Side-chain edits in a minibinder against a Lentilactobacillus reductase

A binder for this site on a Lentilactobacillus reductase faced a problem of mixed chemistry. Hydrophobic side chains lay among charged groups and exposed backbone, and covering them risked stripping water from polar atoms that would then need new partners.

Target sequence: MLYQYRKDYEKITMGLFSLVSELQNMDLVAQEMSWYAAKDDRLIYLWRDPSNNWSGLVGIELQGNQLLVHQLVLTPQSVSQGNYNRIFDDLQDLYPKYQIVVGFENRAAWEKWENAINHA

Starting 71-residue minibinder: MTIKEYEEEVMDKVKSLNKEEIKKLFIEFLEKYGKIYKYLKKNENSKKTVTDVLFIIRIIKFLEFMIVAPN

Predicted complex (target, then binder):
């Protein structure tokens, strides 16, 4: 389940961003978060798993009819294709008229999800 | 020319490129800035260094999106 970032989520959000190998410095994390705050079409979502744990973070940019997934982070204990599928389902439900576009690191998980929804 | 200014040039250039040309640009960018990115990441103590790292990451991600997007 996706929860739009608010200031009271700052510590959890910084913790989740720090799991990104490119963002393992708190100054990098702070500037990454400022990048999302700079425009309304850039959004941070926190993700709760079915057990109500804060297990993920999704950073997106809305551009035309595309939803660009800049960051898709799961805690190491929550990494699974099932949880990637739940996140993509939640994103598509929230933005039904957008096409989800991922970077190279998330391409395999996205392709498995897309194939599953096309055979359902 | 700053990395921020280069980002703007890349975004404009991509408008006239096909997917194969974008892949070539991506490889050229990684060859030019991939070594700089690794060096800057090791020296992340300055505010300017942090900013340059993030712009390099933004350009890499932008090119990835343009390669994988359906059109």
């Amino acid at each position: 389940m996706l929860y739009q970032y608010r200031k009271d989520y700052e510590k959890i959000t910084m913790g989740l961003f720090s799991l990104v190998s490119e963002l393992q410095n708190m100054d990098l994390v702070a500037q990454e978060m400022s990048w999302y705050a700079a425009k309304d079409d850039r959004l941070i979502y926190l993700w709760r798993d079915p057990s109500n744990n804060w297990s993920g973070l999704v950073g997106i940019e809305l551009q035309g009819n595309q939803l660009l997934v800049h960051q898709l982070v799961l805690t190491p204990q929550s990494v699974s294709q099932g949880n990637y599928n739940r996140i993509f389902d939640d994103l598509q439900d929230l933005y039904p008229k957008y096409q989800i576009v991922v970077g190279f690191e998330n391409r395999a998980a996205w392709e498995k999800w897309e194939n599953a929804i096309n055979h359902a | 020319m700053t990395i921020k200014e280069y980002e703007e040039e890349v975004m404009d250039k991509v408008k006239s490129l096909n997917k194969e040309e974008i892949k070539k640009l991506f490889i050229e960018f990684l060859e030019k800035y991939g070594k700089i990115y690794k060096y800057l990441k090791k020296n992340e103590n300055s505010k300017k260094t942090v900013t340059d790292v993030l712009f390099i990451i933004r350009i890499i991600k932008f090119l990835e999106f343009m390669i994988v997007a359906p059109n």

All structures and binding effects described here were computed and would need confirmation by experiment. Each step applied edits to the best binder so far, termed the incumbent.

With K41N+N71T, predicted binding remained about the same as that of the starting design. Binder position 41, in the second helix, moved its hydrogen bond from the backbone of target Ser21 to that of Glu22, while the terminal residue lost a marginal contact with target Gln66. Binder Glu44 also lost its hydrogen bond to target Asn25, but a like-charge approach between binder Glu64 and target Glu105 disappeared. These changes may have balanced, and the edits were not retained.

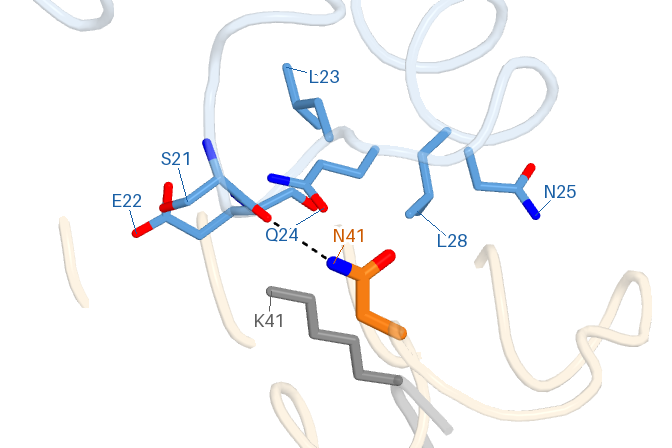
K41N beside target Ser21 and Glu22, with the old side chain in gray, the new one in orange and target residues in blue. In every panel, a dashed line is a polar contact in that particular model; the text goes by what most predictions agree on, which may be fewer bonds.

The computed affinity of F26Y+A69Y came out far behind. Binder Phe26, in the second helix, had rested on target Phe104, and loop residue Ala69 had grazed target Gln66 and Val101. The variant could not be placed reliably, so no contacts were available to explain the loss.

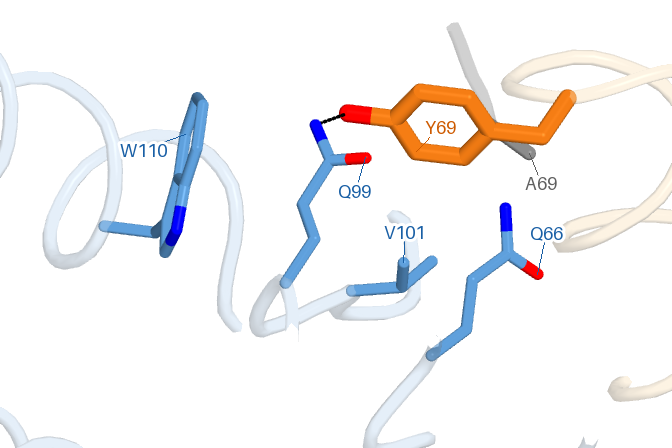
A69Y near target Gln66, Gln99 and Val101.

F26Y+V68N yielded a binder predicted to grip more firmly, and it became the incumbent. Tyr26 kept the contact with target Phe104. In the third helix, Asn68 lay against target Phe104 and Arg107 as valine had, but added hydrogen bonds to Arg107 and the backbone of Val102 and Gly103. Binder Lys61 also gained a bond to the backbone of target His70. The new amide plausibly satisfied polar groups that valine could only cover, although neither edit was tested alone.

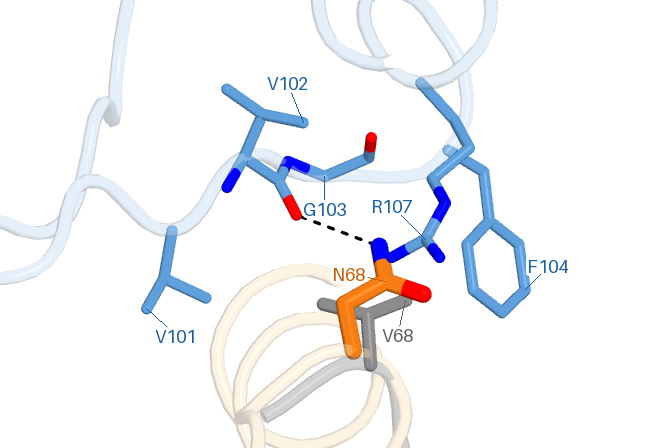
V68N beside target Val102, Gly103, Phe104 and Arg107.

I60R was a large gain for modelled binding and was carried forward. Ile60, in the third helix, had made no persistent contact, whereas arginine formed a salt bridge with Glu22 in a target loop. Its length and positive charge probably let it engage a carboxylate that isoleucine could not. Binder Ala69 also settled against target Val101.

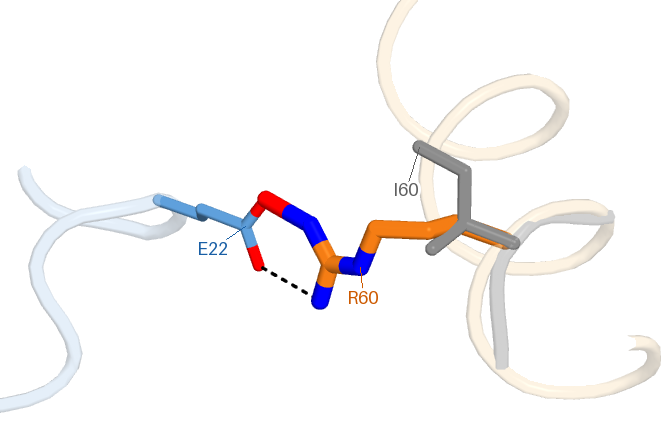
I60R with target Glu22.

With R60F+A69F, predicted binding deteriorated sharply. Phe60 lost the salt bridge to target Glu22 and found no other partner. Phe69 extended the binder loop's contact from target Val101 to Gln66 and Leu68, and binder Lys61 paired with target Glu105, but these additions apparently could not compensate.

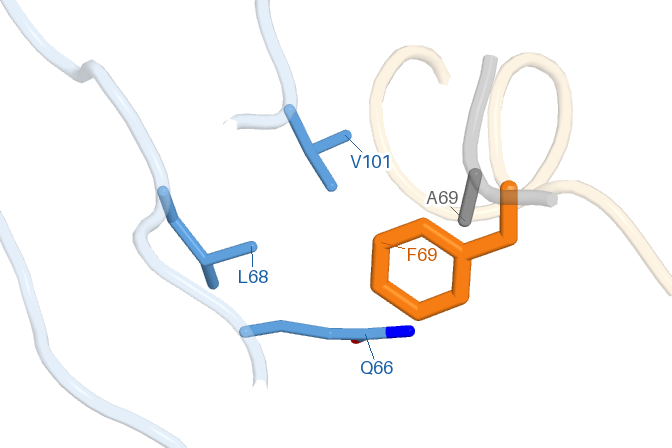
A69F beside target Gln66, Leu68 and Val101.

The computed affinity of R60N+P70L fell far below that of the incumbent. The short, neutral Asn60 no longer engaged target Glu22. In the binder's terminal loop, Leu70 lost the contact that proline had made with target Gln99, and Ala69 came away from target Val101. Proline's rigidity may have helped position this loop.

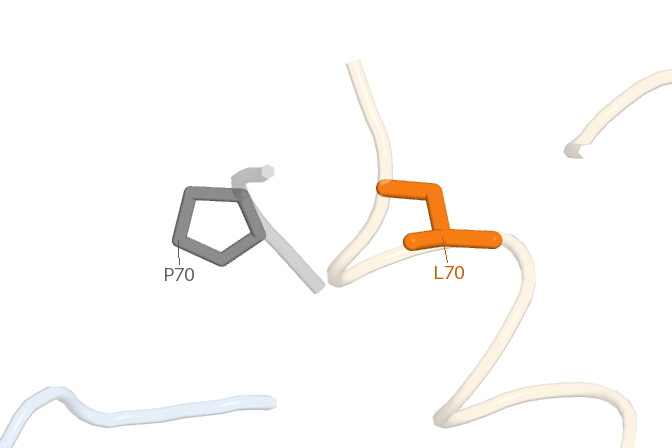
P70L, with the old binder laid onto the new pose and no target residue close enough to be drawn.

R60Q+F65M gave a binder expected to hold the target less firmly. Gln60 gave up the salt bridge. Phe65, in the third helix, had covered target Leu68, Val69, His70 and Val101 through Gly103, and methionine retained all but Gly103, while binder Phe62 and Met66 gained contact with Leu68. A flexible hydrophobic chain thus seemed able to reproduce much of the ring's packing.

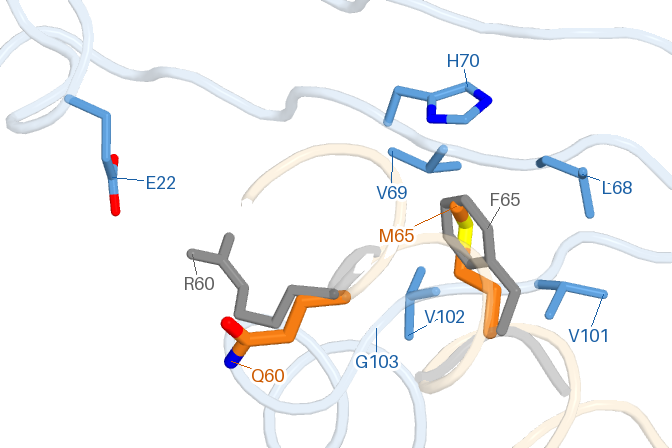
R60Q+F65M with target Glu22, Leu68, His70 and Val101.

R58E+F65Y was a heavy loss for predicted binding, and no dependable complex emerged. Arg58, in the third helix, had paired with target Glu32 and leaned on target Trp35. Glutamate there would be expected to repel Glu32, although the added hydroxyl at position 65 could also have contributed.

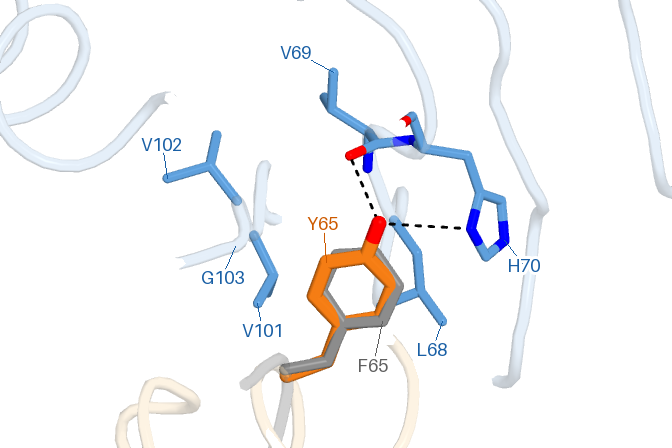
F65Y near target Leu68, Val69, His70 and Val101.

With R60A, modelled binding weakened. Alanine made no lasting contact in place of the salt bridge to target Glu22, and this single edit isolated the value of the arginine. The loss resembled that of R60Q+F65M, suggesting that methionine had not necessarily been costly in that step.

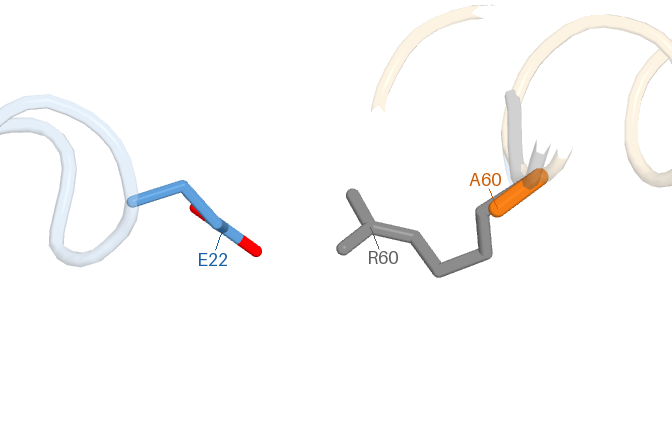
R60A with target Glu22.

The predicted affinity of F65Y+P70L came out behind. Tyr65 preserved the ring's contacts and added hydrogen bonds to target His70 and the backbone of Val69. Position 70 again lost target Gln99, and binder Ala69 again lost target Val101. The loop changes may have outweighed the new bonds, or those bonds may not have repaid the cost of removing water from the hydroxyl.

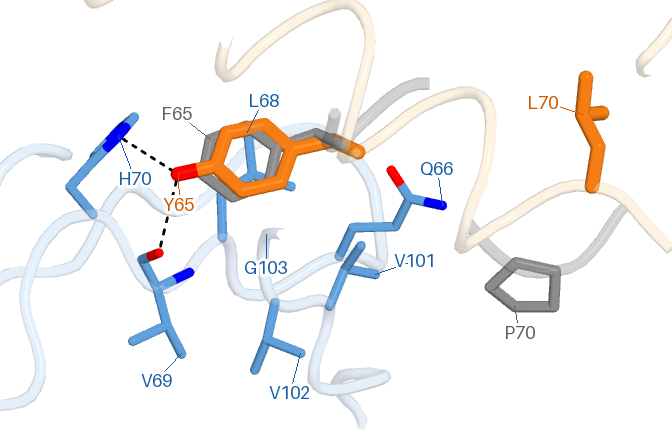
F65Y+P70L with target Gln66, Val69, His70 and Val101.

E64D+F65V produced a binder computed to grip far less firmly, with no trustworthy bound structure. Glu64, in the third helix, had lain against target Phe104 and hydrogen-bonded to its backbone. Aspartate might have been too short to keep that bond, and valine too small to cover the patch beneath binder Phe65.

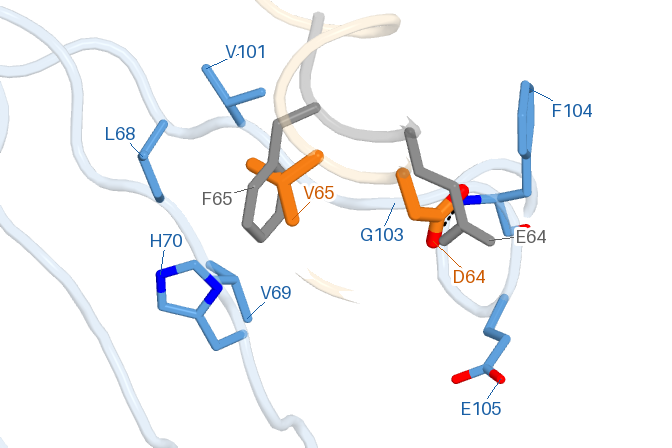
E64D+F65V near target Leu68, His70, Phe104 and Glu105.

I57F+F65A was a large loss for predicted binding. Phe57, in the third helix, touched target Glu22 as isoleucine had, but Ala65 only skimmed the surface that the ring had covered. Binder Lys61 exchanged its bond to the backbone of target His70 for a salt bridge with Glu105. Lost hydrophobic packing was the likeliest cause, despite a new contact between binder Phe62 and target Leu68.

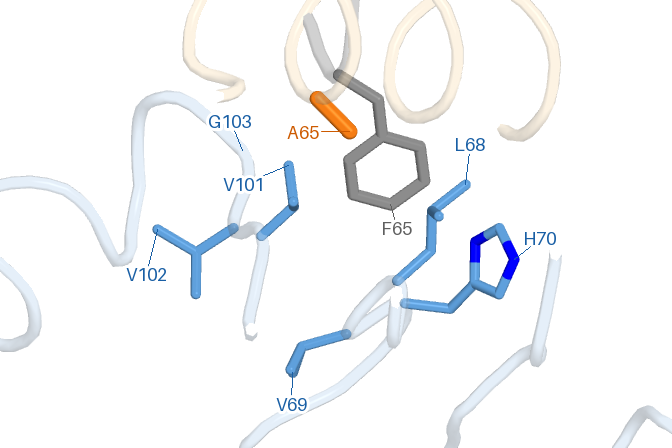
F65A beside target Leu68, Val101, Val102 and Gly103.

With K41Y+F65S, modelled binding deteriorated greatly, and the binder's placement became uncertain. Lys41 had only brushed target Leu28 in the incumbent, whereas Phe65 had made extensive contacts. A small polar serine facing largely nonpolar surface was therefore the more probable liability.

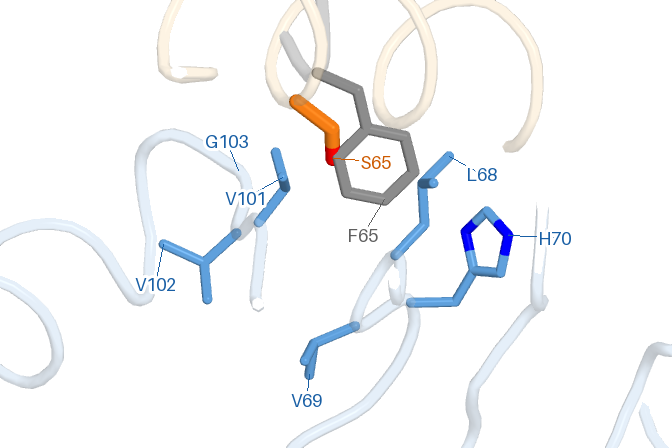
F65S near target Leu68, Val69, His70 and Val101.

The computed affinity of K41N+R60K came out roughly even, and the incumbent stood. Asn41 remained peripheral, lightly touching target Glu22 and Leu28, while Lys60 preserved the salt bridge to Glu22. Given the losses in variants with neutral residues there, position 60 appeared to need a long cationic side chain more than arginine specifically.

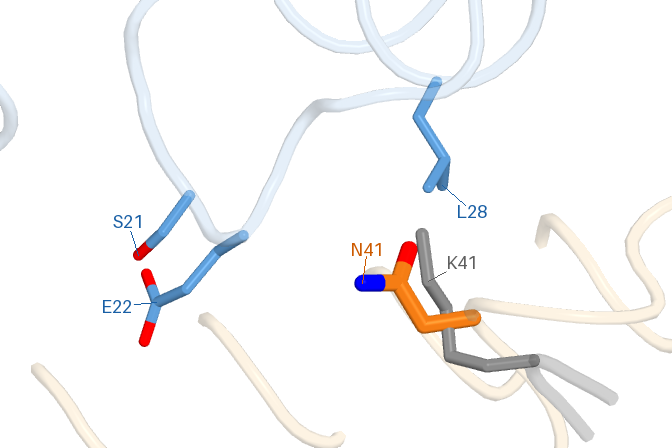
K41N with target Ser21, Glu22 and Leu28.

K41M+E44L yielded a binder predicted to grip much more firmly, and both edits entered the incumbent. Met41 sat against target Leu28, which lysine had scarcely reached. In the adjoining binder loop, Leu44 replaced glutamate's hydrogen bond to target Asn25 with packing against both Asn25 and Leu28. The pair probably buried Leu28 more fully, extending the cover supplied by binder Val50, Val53 and Leu54.

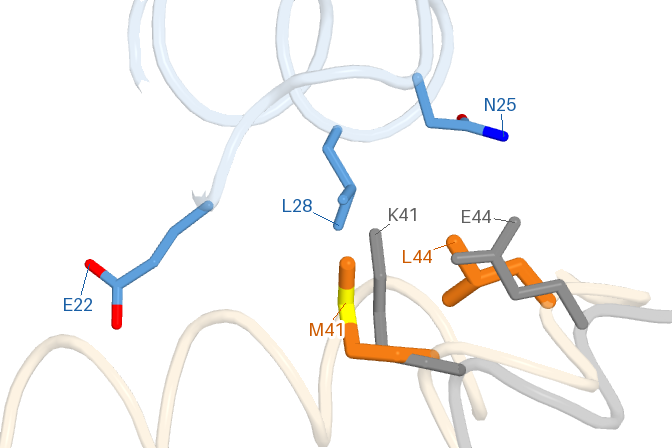
K41M+E44L beside target Glu22, Asn25 and Leu28.

R58A+E64Q was a severe loss for computed binding and left no credible bound arrangement. Alanine could not replace the contacts of binder Arg58 with target Glu32 and Trp35, and glutamine may have been a weaker hydrogen-bond partner than glutamate for the backbone of target Phe104. The two effects could not be separated.

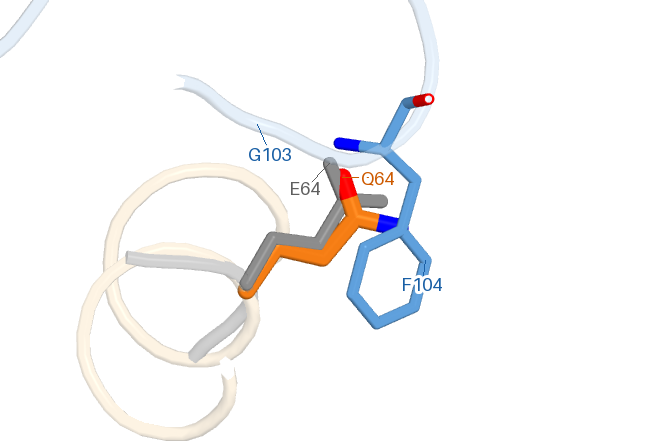
E64Q near target Gly103 and Phe104, with the variant laid onto the earlier design's pose.

With M41K, predicted binding persisted essentially unchanged, and the incumbent kept methionine. The restored lysine still lay against target Leu28 and added a hydrogen bond to the backbone of target Glu22. Because this variant retained Leu44, it pointed to E44L as the main source of the earlier gain.

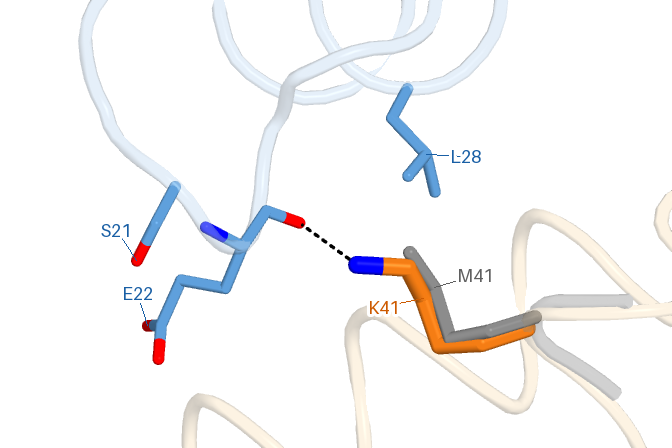
M41K with target Ser21, Glu22 and Leu28.

The modelled affinity of I57M+E64I came out far behind, and the complex could not be predicted with confidence. Binder Ile57 had touched target Glu22, a contact that methionine might have kept. Isoleucine at position 64, however, had no side-chain group able to bond to the backbone of target Phe104, making that edit the likelier cause.

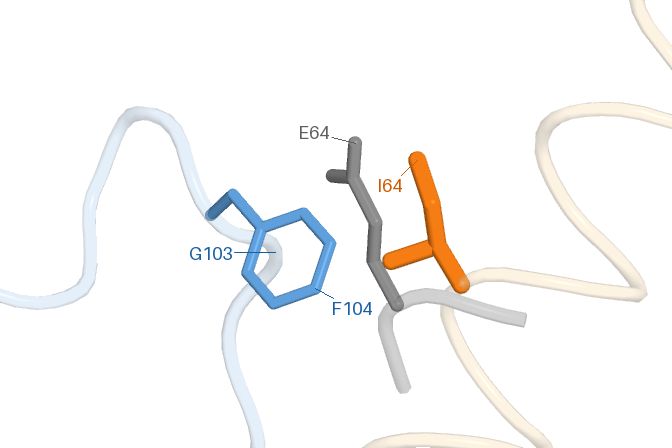
E64I near target Gly103 and Phe104.

The best design overall carried F26Y+K41M+E44L+I60R+V68N. It was predicted to bind far better than the starting design, through a confidently modelled interface.

Final sequence: MTIKEYEEEVMDKVKSLNKEEIKKLYIEFLEKYGKIYKYLMKNLNSKKTVTDVLFIIRIRKFLEFMINAPN

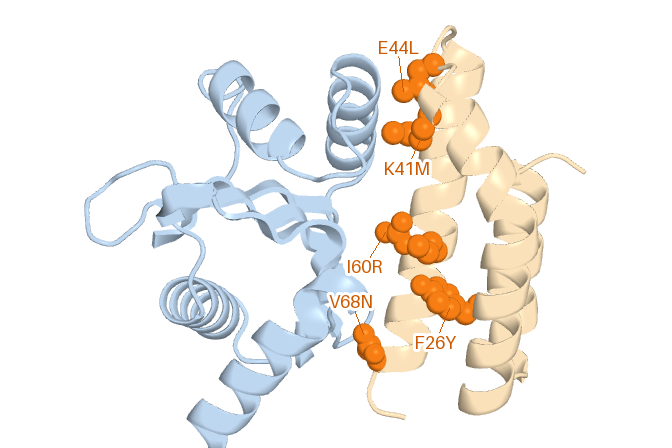
The whole final complex, with the target in pale blue, the binder in pale orange and side chains that differ from the start as orange spheres.

Taken together, the predictions favored an interface carried by the binder's third helix, with hydrophobic cover in two main places. One was a large nonpolar residue at position 65, phenylalanine in the best design, over target Leu68, Val69, His70 and Val101. The other was binder Leu44 with Val50, Val53 and Leu54 around target Leu28, beside which position 41 tolerated several side chains. The favored polar residues were arginine or lysine at 60 for target Glu22, arginine at 58 for target Glu32, and glutamate at 64 and asparagine at 68 for the target backbone from Val102 to Phe104.

The predictions disfavored a neutral residue at 60, a small one at 65, loss of positive charge at 58, replacement of Glu64, and leucine in place of Pro70. The evidence was most direct for binder positions 60 and 44, since the other preferences rested on paired edits or on modelled contacts alone.